Designing a minibinder against a Flavobacterium glyoxalase

This site on a glyoxalase from an unclassified Flavobacterium poses a mixed chemical problem. A strand offers backbone groups for hydrogen bonding, methionines and aromatic rings offer nonpolar surface, and both acidic and basic side chains lie nearby. A binder has to accommodate them together. All structures and binding outcomes here come from computational prediction, not measurement.

The target sequence, possibly one domain of the protein, is: MQLDHVTIRTGDLETTKLFLIGVFDLVEKERPKMIQHIPGFWLFDGNDPIIHVIKSFGNHLDHASETIDHVGFKLENYTAFKKKLERLKIPYSLMDIEELNERRIFFRTPTGVPLEGVFNESV

The starting binder, 93 residues long, is: GANIAIFLADHLDNMGLSYDEDEYDEFVEKLSKATTEEEILEIFKDFAEYIEEENAEEYGYTIEVTLLDDGWLKLVFTSSDGLQMIIYLPANQ

This is the structural model for those sequences.
Amino acid sequence: MQLDHVTIRTGDLETTKLFLIGVFDLVEKERPKMIQHIPGFWLFDGNDPIIHVIKSFGNHLDHASETIDHVGFKLENYTAFKKKLERLKIPYSLMDIEELNERRIFFRTPTGVPLEGVFNESV
Amino acid sequence: GANIAIFLADHLDNMGLSYDEDEYDEFVEKLSKATTEEEILEIFKDFAEYIEEENAEEYGYTIEVTLLDDGWLKLVFTSSDGLQMIIYLPANQ
Repeated sequence: MQLDHVTIRTGDLETTKLFLIGVFDLVEKERPKMIQHIPGFWLFDGNDPIIHVIKSFGNHLDHASETIDHVGFKLENYTAFKKKLERLKIPYSLMDIEELNERRIFFRTPTGVPLEGVFNESV
Repeated sequence: GANIAIFLADHLDNMGLSYDEDEYDEFVEKLSKATTEEEILEIFKDFAEYIEEENAEEYGYTIEVTLLDDGWLKLVFTSSDGLQMIIYLPANQ
């Protein structure tokens, strides 16, 4: 298991972008076409998009408008991981991103912290 | 359950799709009273239609909601360019 990315929510995309690039020497590169219409950007360390930034449009389910939204973990064996969550009675949702050959599982800790599993497997 | 509304909201937020908190709260209230998967499906279809209308000026997404045999909801977001994003939510939990 590896840490894949962190997702940040902000109401000010440009200020946040300049700050993160300046502090961490990261590079903005083009996101997949499928998600380019979503307000936000990705910052890369080499070829790895380790920071995802999304636009906050205000309050949402007690989420702060300026925050770390969630972390994503790079995982393997999508079907086995789903079955494990089911055995543990952990609710989850799914998102498929065919352009990236990615399957994503979203779930929360018992106290409500959002988490994401990223699987590089055919959709 | 309340979990499927939270997961939907998380996905909408990640997609940058806007919605009114009062409309979301009403959606959650309707779900809390639903007793069948068909009621949940219709509630999701109604809310999906609201999301389409709310975001029509900025985004031209259409949202198709179907109930799968295993009791999961499948939501297909199709952009005006025909690109699709697929979300699955556990209506039976």

The binder pairs its third strand with target L94 and D96 and lays its first helix alongside. Each variant is built from, and compared with, the best design so far. Substitutions always refer to the binder.

Y19→F with I86→T leaves predicted binding about the same, and neither is kept. Without its hydroxyl, loop residue 19 shifts from target H60 to L61. Position 86, in the third strand, bonds to target D96 through its backbone, which threonine does as well as isoleucine.

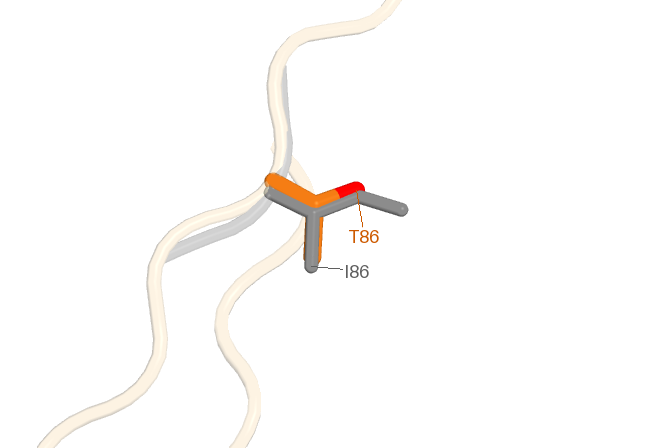
I86→T, with no target residue near enough to draw; close-ups show the old side chain in gray, the new in orange and any target residues in blue. Here and below, any dashes link polar atoms that lie close in one sampled model; only those that persist from model to model count as bonds in the text.

F7→G with Y24→I weakens predicted binding. In the first helix, F7 rests against target P91, Y92, S93 and F107, and glycine keeps none of this. In the second helix, position 24 loses target L61, while binder N3 also leaves target P91. Losing either ring could be responsible.

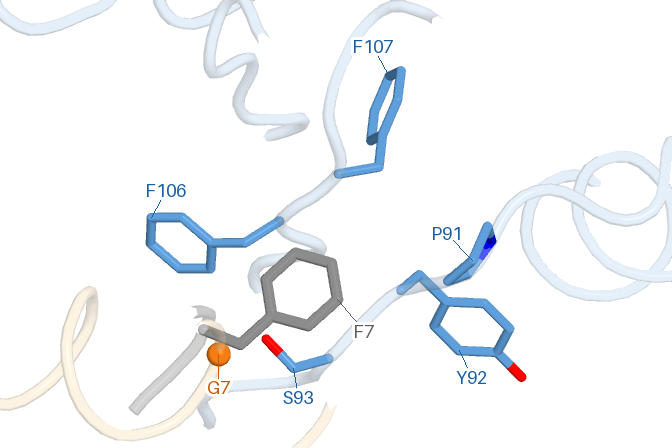
F7→G beside target P91, Y92, S93, F106 and F107.

The variant with I6→Y, M15→G, Y61→F and L83→I is less likely to bind, by the model. Position 6 still meets target R108, strand residue 83 adds M34 to K33, and loop residue 61 loses a faint touch on H37. Glycine at 15 gives up most of methionine's packing against target I38 and may loosen the first helix, a plausible cost.

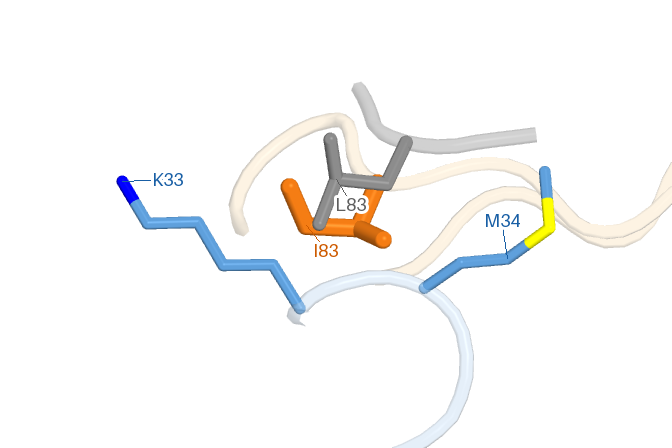
L83→I beside target K33 and M34.

Predicted binding also falls with W72→G and M85→Y. The tryptophan, in the second strand, covers target Y92 and L94, which glycine cannot do. Tyrosine at 85 adds target I35 and I38 to M34 and M95, but binder I87 loses target M95. The missing indole or crowding by the new ring may outweigh the gains.

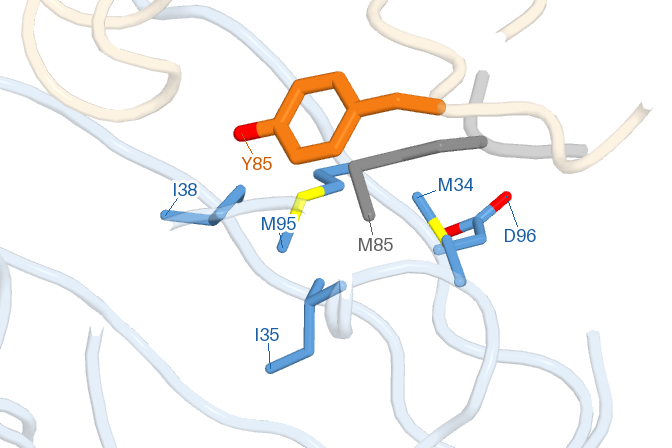
M85→Y among target M34, I35, I38, M95 and D96.

L83→A with I86→T makes little difference to predicted binding and is set aside. Alanine contacts target M34 in place of K33, and the backbone bond to target D96 persists. A long side chain at 83 seems dispensable in this setting.

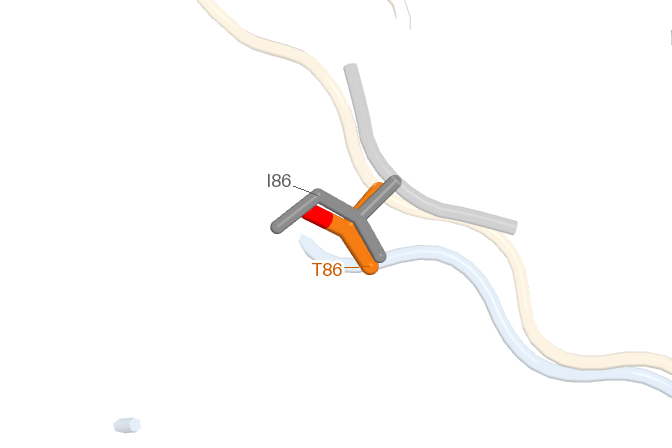
I86→T, with no target residue close enough to appear.

Combining N14→D, E21→A, L83→V and M85→R gives weaker predicted binding. Helix residues 14 and 21 have only glancing contacts to lose, and valine at 83 trades target K33 for M34. Arginine at 85 keeps target M95 but loses M34. A charge among these methionines is probably unfavorable, though it is not tested alone.

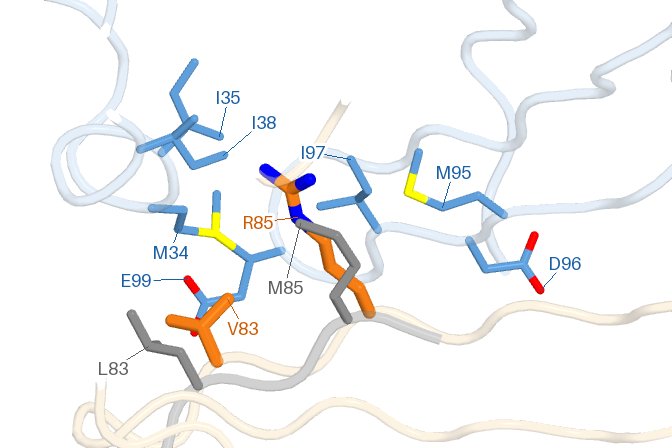
M85→R and L83→V near target M34, M95, I97 and E99.

With E21→I and P90→I, the model finds binding about as likely as before, so the starting design stays. Isoleucine at 21 settles against target H60, and binder D81 gains a hydrogen bond to target H37, while position 90 loses its light touch on Y92. The added contacts bring no evident benefit.

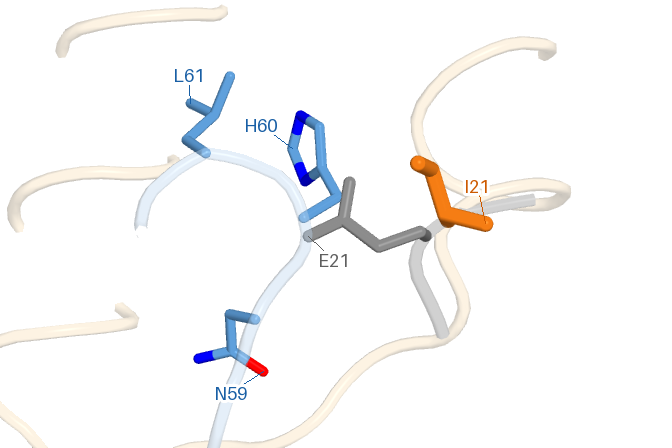
E21→I beside target N59, H60 and L61.

F7→V, D13→S and L83→M together lower predicted binding. Valine only grazes target P91, apparently too short to replace the ring. Serine at 13 hydrogen-bonds to target R9, and methionine at 83 moves from K33 to M34. The third strand also loses its backbone bond to target D96 and its packing from position 87 onto M95, so the disturbance extends beyond the substituted residues.

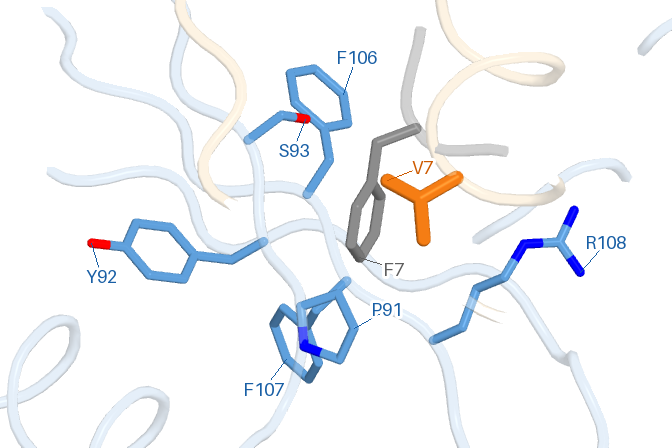
F7→V near target P91, Y92, S93 and F107.

G60→P, Q84→T, I86→T and I87→V strengthen predicted binding, and all are carried forward. Where glutamine at 84 only brushed target M34, threonine hydrogen-bonds to E98. Positions 86 and 87 keep their contacts with target D96 and M95, and loop residue 60 has no lasting contact either way. The new bond is a reasonable explanation, as is the preference of threonine and valine for strands, though I86→T gave no gain in earlier combinations.

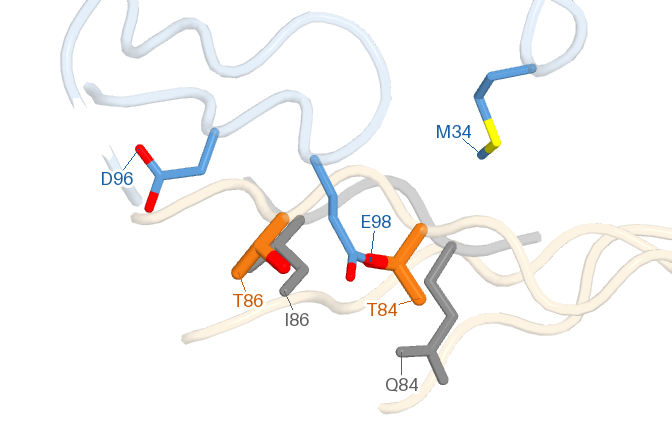
I86→T and Q84→T with target M34, D96 and E98.

N14→R, M15→L and M85→I make binding more likely, by the model, and this becomes the best design so far. Arginine lies against target M95 and F106, its long chain reaching surface that asparagine hardly met. L15 forms a hydrogen bond involving backbone with target H37, while binder Y59 loses its bond to that residue. Isoleucine at 85 retains target M34, M95 and I97. Binder T84 now pairs backbone to backbone with target E98, and binder L83 reaches target E99, suggesting that a longer stretch of paired strand helps.

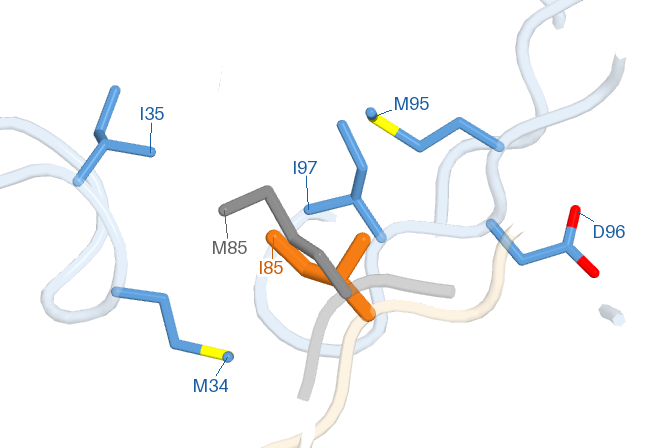
M85→I among target M34, I35, M95, D96 and I97.

R14→V with S79→W leaves predicted binding essentially level and is not adopted. Valine keeps target F106 but loses M95, which binder L15 picks up. In the second strand, position 79 switches from target M34 to H37. The backbone pairing with target E98 disappears, so either it is dispensable or the new packing compensates.

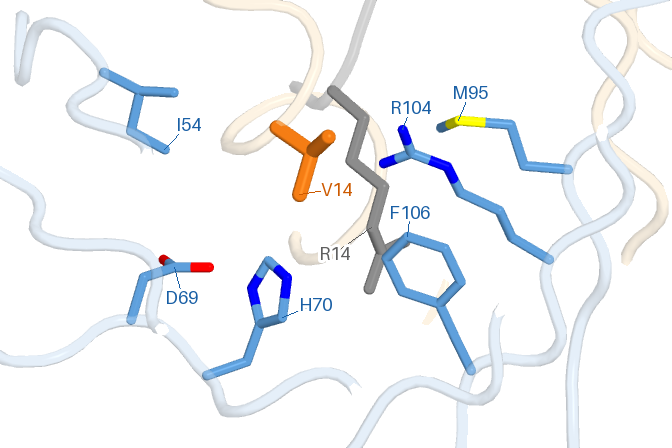
R14→V near target M95, R104 and F106.

Predicted binding is weaker with H11→F, V87→A and Y88→F. Phenylalanine at 11, in the first helix, cannot make histidine's hydrogen bond to target S93 and also loses F106. Alanine at 87 scarcely reaches target M95. Position 88 keeps its backbone bond and packing with target L94, making the other substitutions likelier causes.

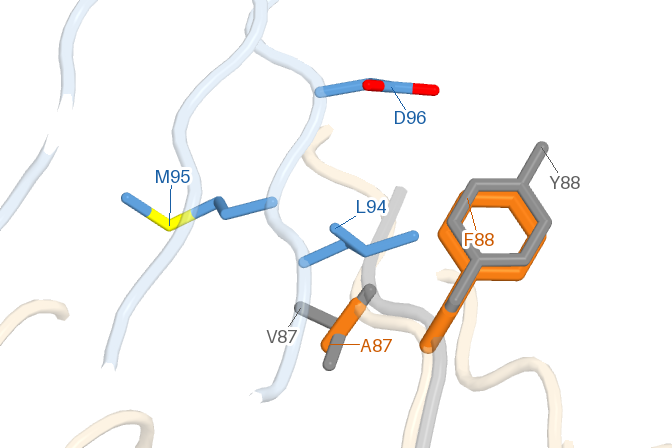
Y88→F and V87→A beside target L94, M95 and D96.

T78→L, I85→W and Y88→K make predicted binding far weaker. Position 78 stays clear of the target, and lysine at 88 preserves the contacts with target L94. Tryptophan at 85 gains target I35 and I38 but loses I97, while binder L15, S79 and L83 lose target H37, M34 and E99, respectively. As with tyrosine here, a bulky ring may displace its neighbors, although the effect is not isolated.

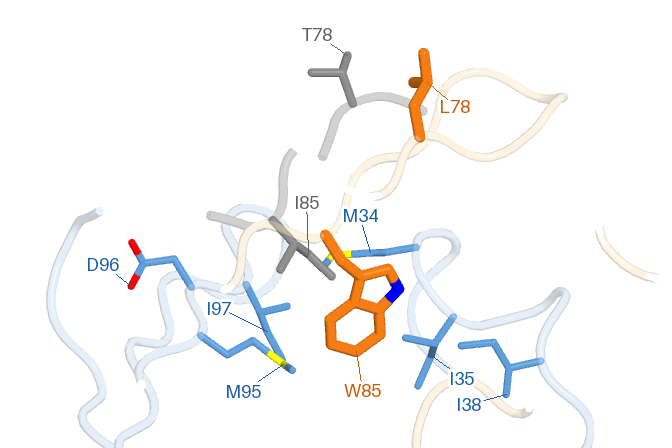
I85→W and T78→L, with target M34, I35, I38, M95 and I97.

A design carrying L83→S, T84→E and V87→I is less likely to bind, by the model. Glutamate at 84 loses every hydrogen bond to target E98, perhaps through repulsion between the acids. Serine at 83 keeps only target M34, dropping K33 and E99, and binder I85 loses target I97. Position 87 still contacts target M95.

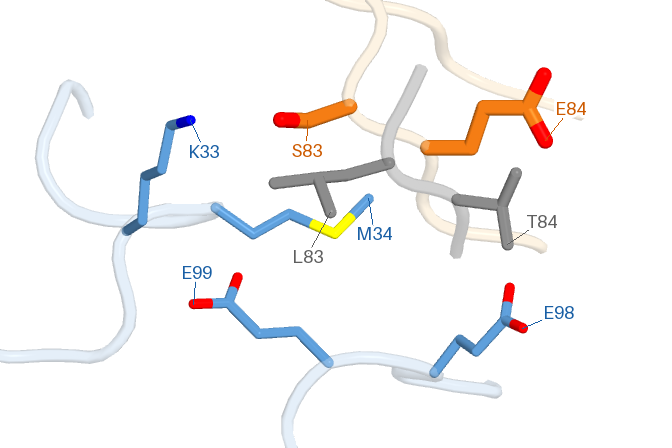
L83→S and T84→E near target K33, M34, E98 and E99.

F7→V, R14→I, Y59→T and L83→I reduce predicted binding. Valine again fails to cover target P91 and Y92. Position 14 retains target M95 and F106, and loop residue 59 retains H37, but 83 loses M34. Binder D10 also comes close to the like-charged target D62. The recurring loss with a small residue at 7 points to the missing ring.

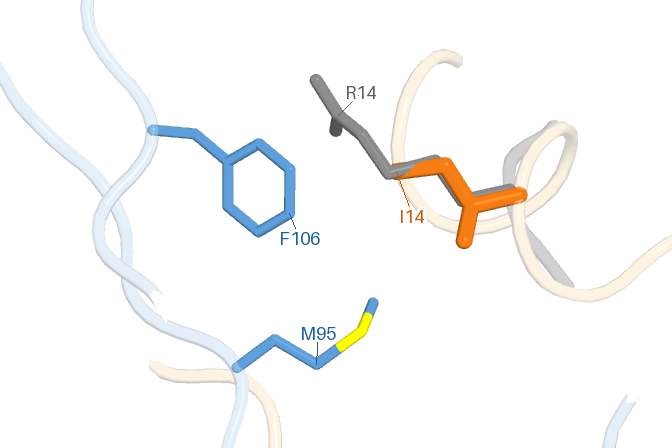
R14→I against target M95 and F106.

With D10→E, L15→E, Y59→W and T86→V, predicted binding declines. Position 10 keeps its salt bridge to target R108, 86 keeps its bond to D96, and tryptophan adds P39 to H37. Glutamate at 15 loses the bond to target H37 and puts a charge near nonpolar I38 and M95. The binder's strand also lets go of target E98 and E99. A new salt bridge from binder R14 to target D69 apparently does not compensate.

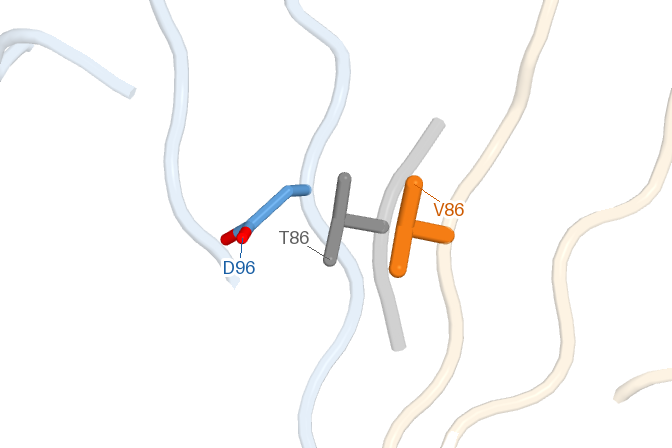
T86→V beside target D96.

I6→E with D13→E gives stronger predicted binding, and both are kept. Position 6 gives up a marginal touch on target R108, and 13 keeps its salt bridge to target R9. The contacts do not explain the gain, though glutamate favors helices more than aspartate does, and added negative charge may suit the nearby arginines.

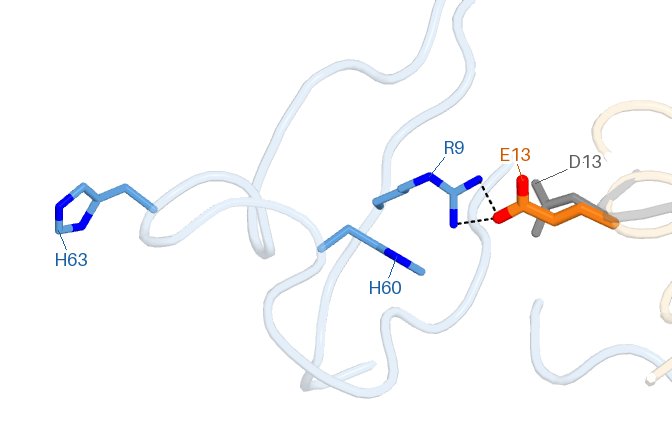
D13→E near target R9, H60 and H63.

This is the best design overall, with a confidently modelled interface and much stronger predicted binding than the start. It carries I6→E, D13→E, N14→R, M15→L, G60→P, Q84→T, M85→I, I86→T and I87→V.

Its sequence is: GANIAEFLADHLERLGLSYDEDEYDEFVEKLSKATTEEEILEIFKDFAEYIEEENAEEYPYTIEVTLLDDGWLKLVFTSSDGLTITVYLPANQ

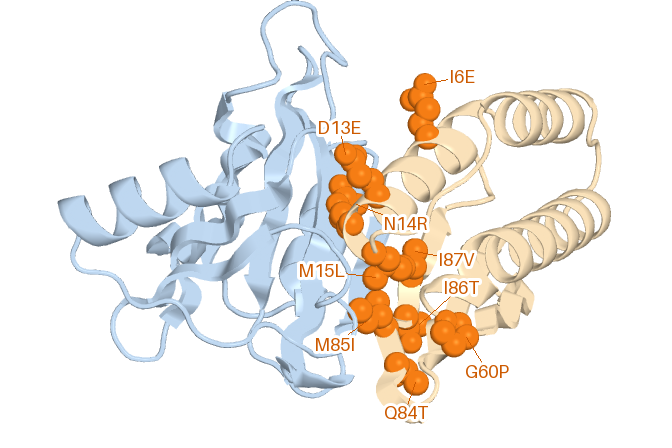
The final complex, with the target in pale blue, the binder in pale orange and side chains that differ from the start as orange spheres.

The predictions favor a binder strand paired with target L94, D96 and E98 through positions 88, 86 and 84. At 84 they favor threonine, whose hydroxyl can bond to E98, while 86 is more permissive. Moderate nonpolar side chains at 85 and 87 suit the surface around target M34, M95 and I97. Aromatic rings at binder positions 7 and 72 cover target P91 to L94. Along the helix, the favored pattern is histidine at 11 for target S93, acids at 10 and 13 for target R108 and R9, nonpolar reach at 14 toward target F106, and leucine at 15.

The predictions argue against shrinking 7 or 72, placing a large ring or a charge at 85, putting an acid at 84 or 15, and removing hydrogen bonding at 11. Because substitutions come in groups throughout, each of these preferences remains an inference.